Researcher: How does an antibody grip a mostly helical surface where greasy side chains sit among histidines and charged groups? That is the problem posed by this site on the FAD assembly factor SdhE from Pseudomonadota.

The target sequence is: MSQVEHVLWPRNVVRWRSRRGILELDLILMPFFDAYYHHLTPDQRHLHQWLLSQADADLQKWIFRKDRDPDLDPLHLSWIDFVSESVPSPII

The starting antibody Fv is: VH: QVQLVQSGGGLVQPGGSLRVSCAASGFTFSDYHMDWVRQAPGKGFEWVGRSESKLDDYTTEYAASVRGRFTISRHTSEDLLYLELNTVKTEDTAVYFCAREEQLQVEEFGPAPALDIWGQGTMVTVSS VL: DIQMTQSPSSVSASVGDRVIITCRASQGVNRFLAWYQQKPGRAPRLLIYDISNLHSGVPSRFSGRGSGTEFTLTINSLQPEDFATYYCQQLYSPPVTFGGGTKVEIK

Predicted structure:
């Protein structure tokens, strides 16, 4: 039994955490939630929960500047790419 | 054998009510989103709504044309999906299909949803 | 709501012909695009999911392609059992919507 990994957030918490208050992130994360979340498996929902737990600065770096830490878990890297490619790039 | 067997339907007067049933067998019913789709005579398809899987607490969604009048529910111990049609109108006349929504995974992180199993359809006629 | 527009609405074809059906979405549907076959008085049958992946038991003469908003279903070498109505469907964003259908008729 893992301390946190087995507990999925309620859907409304996932929606709430998808709104970052930063336009470029909101234009990716909110449409992704609306279109994809109900299609995700439990494992994919845990990956998304990990993503939403990251700082806005890291998300901006990874998604828009494509600047990835070399030590990131390959599953996490693949998830960042999937999310960022699943919706149109925002126009700011 | 994976299948959906429908029952119910028939003739109903405008403003009336009826229930259409869909019995699932051969798969774990609680694991799947289940959809209702209708086809008016000689027409294409209109999505009616969805009951999401147990993972999403069986949350329901409805098309705007039926919201507030139709109710989707499950009898989870008997693997039954229901559509209750209330306050029906003549434009609700259609064949009603239940369908299983599979989340087919074509790559490690990419869902590919489709309605992979369909019931045979149940005719509902709304007429005075 | 995402509108799905199919063309042509019908086509008359002979056995052995190549048939192309086009589906256009009013906005991007990513890869959440499926194709169905329906014969009169019958439930639809899933043919293709994820734009181009054949569902189990579907003959290889069926193929799909496209991206974004424009998609095609191709039937290579039409067979007698292929005379039916074909529908595209998006599952990207609720409400789930279908194309108006393309009836493939023998002539």
């Amino acid at each position: 039994m893992s301390q946190v990994e087995h507990v999925l957030w309620p859907r409304n918490v996932v929606r709430w955490r998808s709104r970052r208050g930063i336009l470029e992130l909101d234009l990716i994360l909110m449409p992704f939630f609306d279109a994809y979340y109900h299609h995700l498996t439990p494992d994919q929902r845990h990956l998304h929960q990990w993503l939403l737990s990251q700082a806005d600065a890291d998300l901006q770096k990874w998604i828009f500047r494509k600047d990835r830490d070399p030590d990131l878990d390959p599953l996490h890297l693949s998830w960042i790419d999937f999310v960022s490619e699943s919706v149109p790039s925002p126009i700011i | 054998q994976v299948q959906l067997v429908q029952s119910g339907g028939g003739l109903v007067q405008p403003g009336g009510s009826l229930r259409v049933s869909c019995a699932a067998s051969g798969f774990t019913f609680s694991d799947y989103h289940m959809d209702w789709v209708r086809q008016a005579p000689g027409k294409g398809f209109e999505w009616v709504g969805r009951s999401e899987s147990k993972l999403d607490d069986y949350t329901t969604e409805y098309a705007a044309s039926v919201r507030g009048r139709f109710t989707i529910s499950r009898h989870t111990s008997e693997d039954l999906l229901y559509l209750e049609l209330n306050t029906v109108k003549t434009e609700d006349t259609a064949v009603y299909f239940c369908a299983r929504e599979e989340q087919l995974q074509v790559e490690e992180f990419g869902p590919a949803p489709a309605l992979d199993i369909w019931g045979q359809g149940t005719m509902v006629t709304v007429s005075s | 709501d995402i509108q799905m527009t199919q063309s042509p609405s019908s086509v008359s074809a002979s056995v052995g012909d190549r048939v192309i059906i086009t589906c256009r979405a009013s906005q991007g549907v990513n890869r959440f695009l499926a194709w169905y076959q329906q014969k009169p008085g019958r439930a639809p049958r899933l043919l293709i999911y994820d734009i181009s992946n054949l569902h189990s038991g579907v003959p290889s003469r069926f193929s799909g392609r496209g991206s974004g908003t424009e998609f095609t279903l191709t039937i290579n070498s039409l067979q007698p059992e292929d005379f039916a109505t074909y529908y595209c469907q998006q599952l990207y964003s609720p409400p789930v919507t279908f194309g108006g259908g393309t009836k493939v008729e023998i002539k």

Modeller: Every structure and binding outcome here is computed, and none is measured. H: and L: mark the antibody's heavy and light chains, each numbered sequentially, and target residues have no prefix.

At the start, H:Phe109 in CDR-H3 rests against Ser78, Trp79 and Phe82. In CDR-H2, H:Glu52 and H:Asp56 form salt bridges with Arg11, and H:Asp56 also pairs with Arg45. The light chain gathers around Tyr36.

Researcher: What does H:Q103Y do in CDR-H3?

Modeller: Predicted binding is about unchanged. The glutamine has no lasting contact, while tyrosine lies against Thr41. Elsewhere, H:Glu101 gains a hydrogen bond to His38, H:Val106 meets Thr41 and H:Phe109 meets Gln44. These additions bring no clear benefit, so the starting design remains the parent sequence.

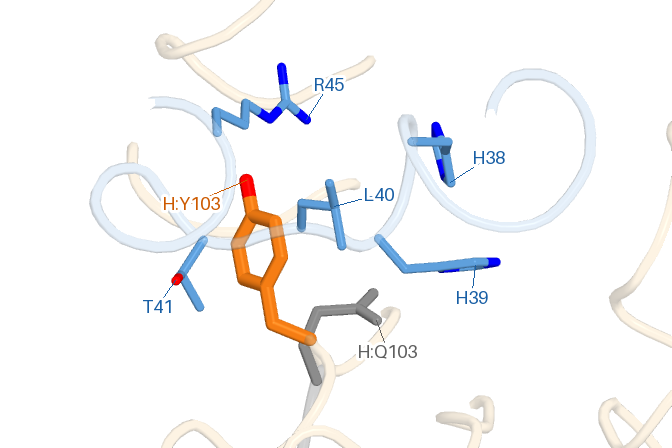
H:Q103Y near His38, His39 and Thr41, with the old side chain gray, the new one orange and target residues blue. In every panel, a dashed line is a polar contact in that particular model; the text goes by what most predictions agree on, which may be fewer bonds.

Researcher: What about H:E101F, H:F109I and H:A112L together, all in CDR-H3?

Modeller: The predicted effect is negative. In the parent, H:Glu101 grazes His39, H:Ala112 has no steady partner, and H:Phe109 covers the Trp79 patch. The variant cannot be placed reliably. Losing the aromatic ring there may matter, but the swaps cannot be judged separately.

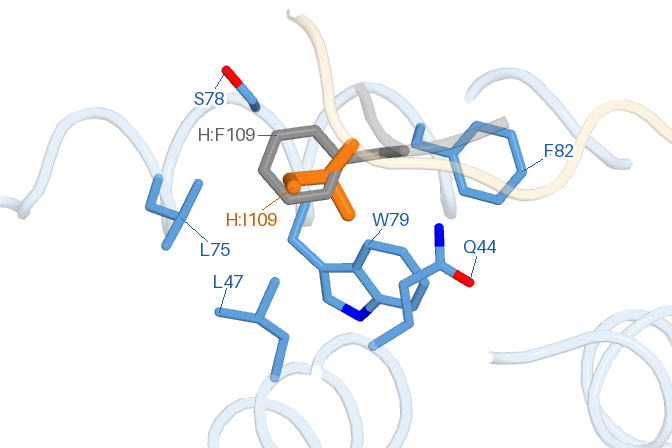
H:F109I beside Leu47, Trp79 and Phe82.

Researcher: And H:E52W in CDR-H2?

Modeller: It is predicted to improve binding and joins the parent sequence. The salt bridge to Arg11 gives way to tryptophan packing against His38. A hydrogen bond to His39 also appears from H:Glu101, while one from the L:Leu91 backbone disappears. A broad ring covering a histidine may be worth more than an ion pair that competes with water.

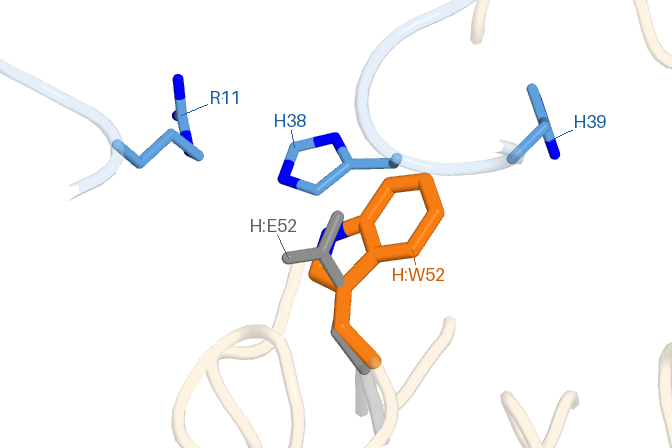
H:E52W with Arg11, His38 and His39.

Researcher: How does the light chain take L:R31L and L:F32L in CDR-L1, plus L:L91R in CDR-L3?

Modeller: This variant is expected to be a weaker binder. Position 31 loses its light touch on Tyr36, and position 91 its light touch on His39. L:Phe32 lies against both target rings, whereas leucine keeps only Tyr36. The H:Gln105 hydrogen bond to Gln44 goes too. Thinner coverage of those rings is a plausible cause, though no one swap can be blamed.

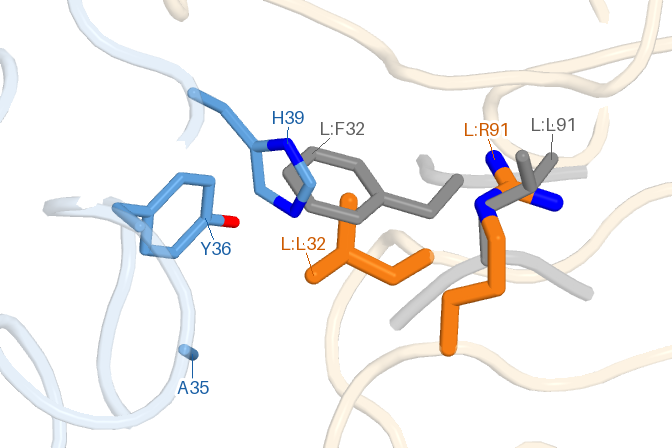
L:F32L and L:L91R near Ala35, Tyr36 and His39.

Researcher: What happens with H:F109E alone?

Modeller: The predicted effect is strongly negative. In this parent, the phenylalanine nestles against Leu47, Ser78 and Trp79, and with glutamate no dependable binding arrangement emerges. A carboxylate would have to shed water to enter that largely nonpolar patch, probably with little compensation.

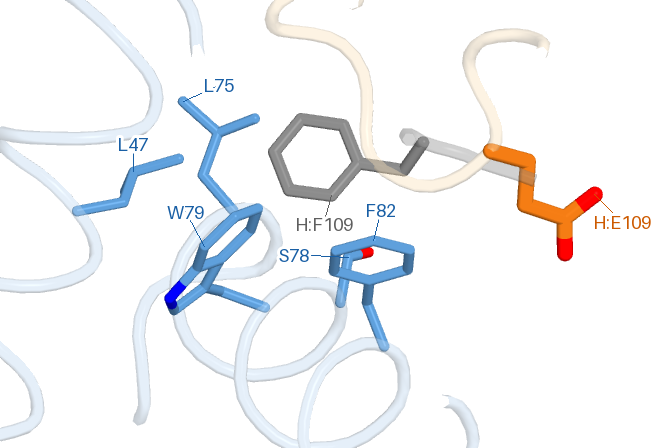
H:F109E laid onto the parent's pose, among Leu47, Trp79 and Phe82.

Researcher: And nearby in that loop, H:P111L?

Modeller: The predicted effect is neutral, and proline stays. It packs against His39, Leu40 and Phe82, while leucine only brushes His39, Leu40, Thr41 and Gln44. The hydrogen bonds from H:Glu101 to His39 and H:Gln105 to Gln44 also vanish. The contacts do not explain why these losses cost so little.

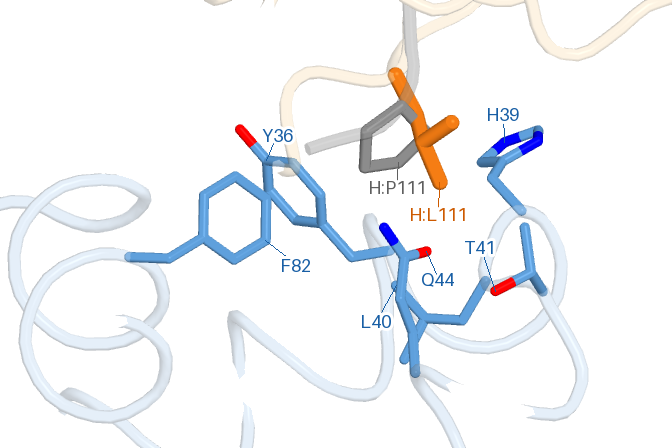
H:P111L near His39, Leu40, Gln44 and Phe82.

Researcher: Suppose a round combines H:Q103H, H:P111H and, in CDR-L1, L:N30F.

Modeller: That is predicted to impair binding. H:Gln103, which in this parent hydrogen-bonds to His39, becomes a histidine resting on Thr41. Histidine at 111 keeps none of the proline's packing. L:Asn30 gives up hydrogen bonds to Tyr36 and the Ser86 backbone, and its replacement lies against Val87 and Pro88. H:Leu104 reaches His39, but H:Gln105 lets go of Gln44. The new packing apparently fails to repay the combined losses.

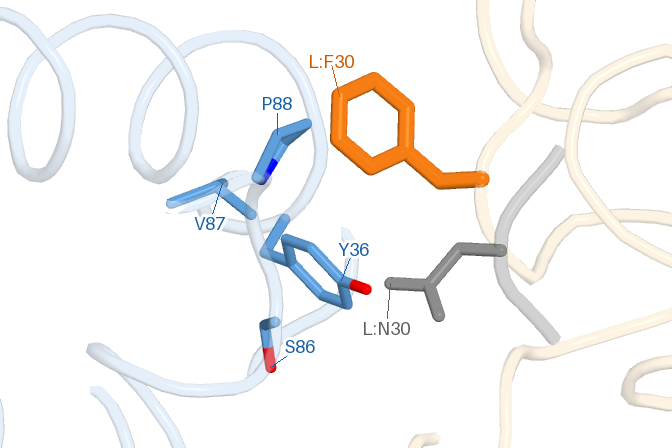
L:N30F with Tyr36, Ser86, Val87 and Pro88.

Researcher: What does H:Q103S do by itself?

Modeller: The result is expected to be a stronger binder, and it becomes the parent sequence. Serine keeps the hydrogen bond to His39 without glutamine's packing there. H:Glu101 loses its bond to His39, and H:Pro111 leaves Phe82. A short side chain may form its bond with less loss of freedom, but the contacts alone do not account for the gain.

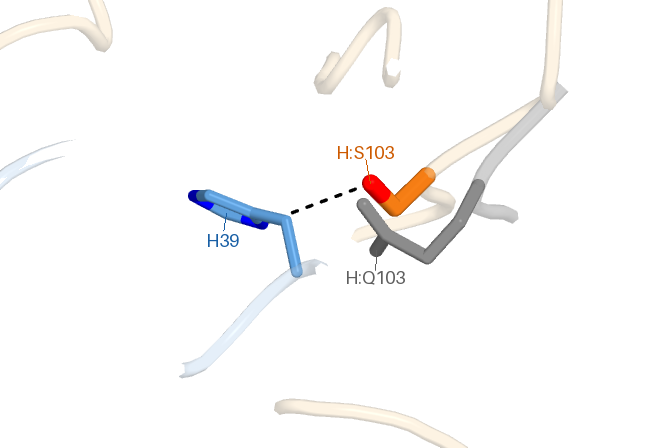
H:Q103S beside His39.

Researcher: How about H:P111I on that background?

Modeller: Predicted binding hardly moves, so the parent stands. Proline now sits against Tyr36 and His39, and isoleucine against His39 and Leu40. H:Phe109 gains Leu47 but loses its backbone hydrogen bond to Gln44. Taken with the leucine result, this suggests that the position accepts several aliphatic shapes.

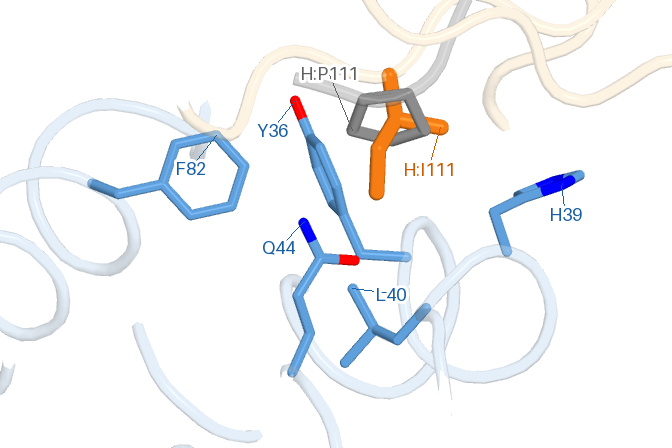
H:P111I near Tyr36, His39 and Leu40.

Researcher: And H:H33D in CDR-H1, with H:P111R and H:P113S in CDR-H3?

Modeller: Here the predicted effect is heavily negative, and the complex has no trustworthy geometry. In the parent, H:His33 hydrogen-bonds to the His38 backbone, and both prolines press on His39. The swaps put that bond at risk, make nonpolar contacts polar and may loosen the loop. Their separate shares are unknown.

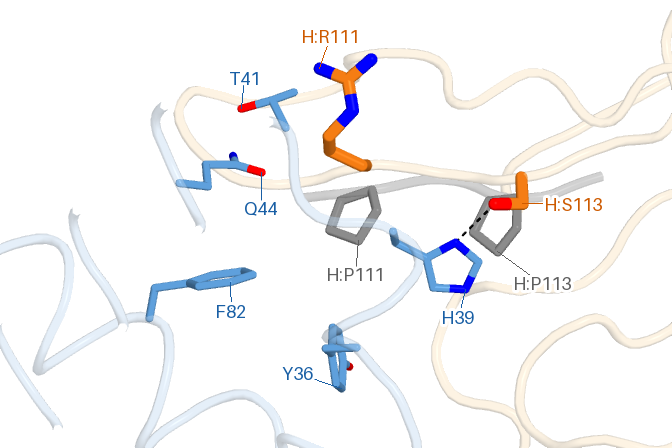
H:P111R and H:P113S around Tyr36, His39 and Phe82.

Researcher: What comes of the single swap H:E101R?

Modeller: It is predicted to impair binding severely. The glutamate only skims His39, yet with arginine the antibody finds no convincing position. Direct contacts do not explain so large a drop. The reversed charge or extra bulk might disturb the base of CDR-H3.

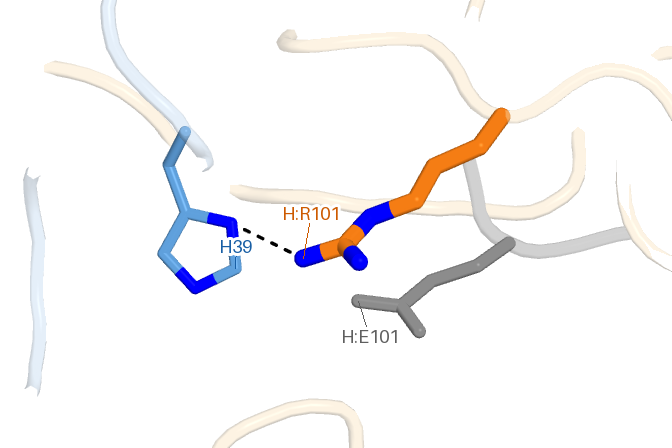
H:E101R next to His39.

Researcher: How do H:D56E, H:S103P and H:F109L fare together?

Modeller: They give what is expected to be a much weaker binder, with its placement unresolved. H:Asp56 normally touches His38 and pairs with Arg45, H:Ser103 bonds to His39, and H:Phe109 fits among Leu75, Ser78, Trp79 and Phe82. Glutamate lengthens the acid, proline removes the hydroxyl, and leucine lacks the flat ring. Any of these could contribute.

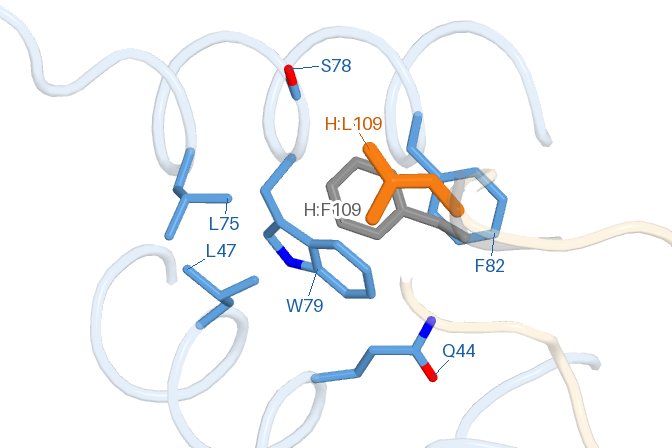
H:F109L among Leu75, Ser78, Trp79 and Phe82.

Researcher: What about H:E101Y and H:F109Q with L:F32Q?

Modeller: Again the predicted effect is sharply negative, and no credible complex forms. Amides replace the ring on the Trp79 patch and the ring against Tyr36 and His39, while tyrosine replaces the acid near His39. Lost aromatic packing is a reasonable guess, although position 101 has already proved sensitive on its own.

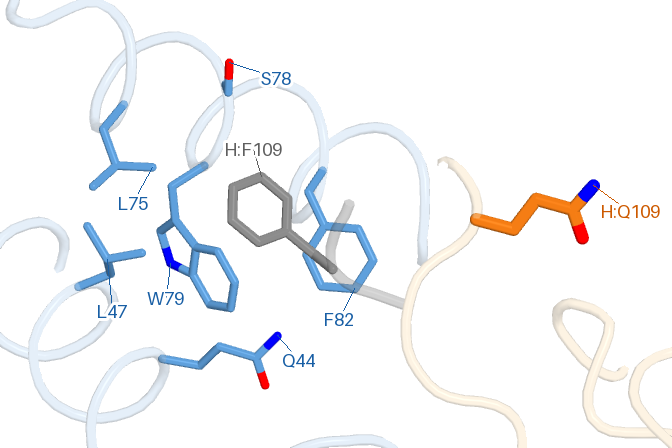
H:F109Q laid onto the parent's pose, near Leu75, Trp79 and Phe82.

Researcher: And H:H33L alone?

Modeller: That swap is predicted to impair binding. Leucine can lean on His38, but its side chain cannot reproduce histidine's hydrogen bond to that residue's backbone. Around it, H:Arg50 bonds to His38, H:Glu101 bonds to His39 and H:Trp52 meets Arg11, while H:Asp56 slips off His38. These adjustments seem not to replace the original bond.

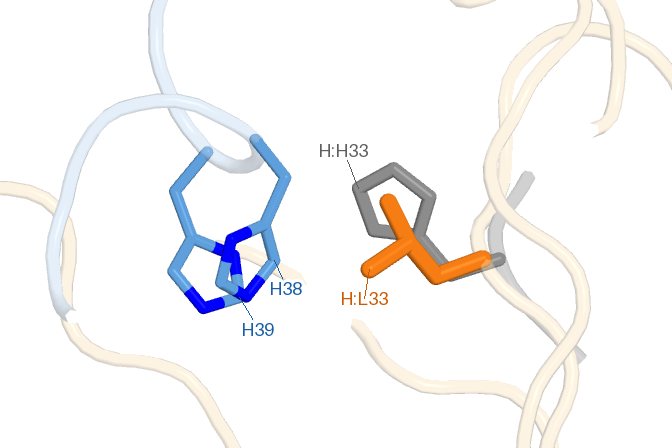
H:H33L beside His38 and His39.

Researcher: What does H:D56L do in CDR-H2?

Modeller: A far weaker binder is expected. Aspartate contacts His38 and forms the salt bridge with Arg45, and with leucine the binding mode becomes uncertain. Leaving Arg45 without its partner is the likely cost. Unlike the ion pair given up at position 52, this one appears to matter greatly.

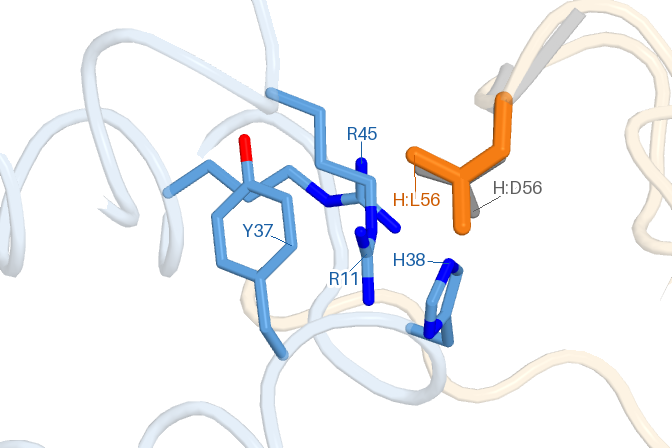
H:D56L laid onto the parent's pose, with Arg11, His38 and Arg45.

Researcher: And H:E108Q and H:G110W in CDR-H3, with L:N30T?

Modeller: The predicted effect is positive, and all three are kept. Position 108 stays peripheral, with glutamine brushing Leu75 as well as Ser78. Where glycine scarcely reaches Phe82, tryptophan spreads across Tyr36, Phe82, Glu85 and Ser86. L:Thr30 drops the bond to the Ser86 backbone but keeps the one to Tyr36, and adds packing on Val87 and Pro88, a dual role that phenylalanine did not fill.

Elsewhere, H:Phe109 gains Leu47, H:Pro111 regains Phe82 and L:Tyr92 reaches Pro88. The broader nonpolar coverage may explain the gain, but no swap is isolated.

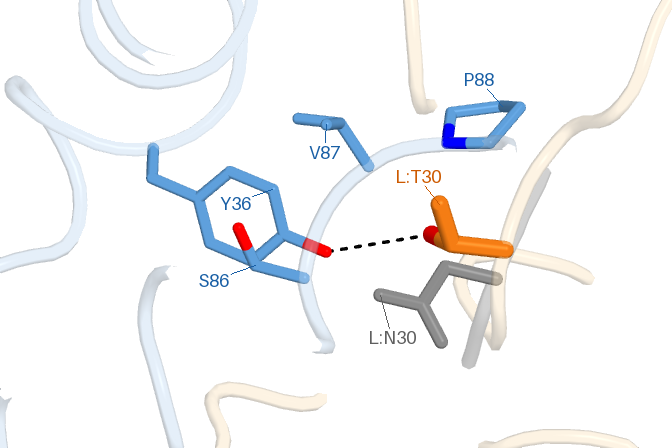
L:N30T with Tyr36, Ser86, Val87 and Pro88.

Researcher: Which design comes out best overall?

Modeller: The one carrying H:E52W, H:Q103S, H:E108Q, H:G110W and L:N30T. It is predicted to bind far better than the start, with a confidently modelled interface.

Its sequence is: VH: QVQLVQSGGGLVQPGGSLRVSCAASGFTFSDYHMDWVRQAPGKGFEWVGRSWSKLDDYTTEYAASVRGRFTISRHTSEDLLYLELNTVKTEDTAVYFCAREESLQVEQFWPAPALDIWGQGTMVTVSS VL: DIQMTQSPSSVSASVGDRVIITCRASQGVTRFLAWYQQKPGRAPRLLIYDISNLHSGVPSRFSGRGSGTEFTLTINSLQPEDFATYYCQQLYSPPVTFGGGTKVEIK

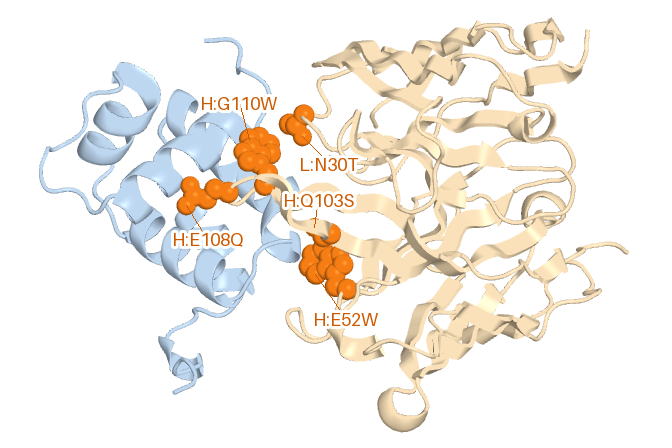
The final complex, with the target pale blue, the binder pale orange and side chains that differ from the start as orange spheres.

Researcher: So what does this target want from a binder?

Modeller: The predictions favor phenylalanine at H:109 for the patch formed by Leu47, Leu75, Trp79 and Phe82. Around His38 they favor tryptophan at H:52 and histidine at H:33 to bond with the backbone, with aspartate at H:56 facing Arg45. His39 suits a small hydrogen-bonding serine at H:103, alongside proline or an aliphatic residue at H:111.

On evidence from combined swaps only, they also favor tryptophan at H:110 and phenylalanine at L:32 against Tyr36, and threonine at L:30 linking Tyr36 with Val87 and Pro88.

They argue against an acid at H:109, arginine in place of H:Glu101, and leucine in place of H:His33 or H:Asp56. Added nonpolar surface looks useful only while the important polar partnerships survive.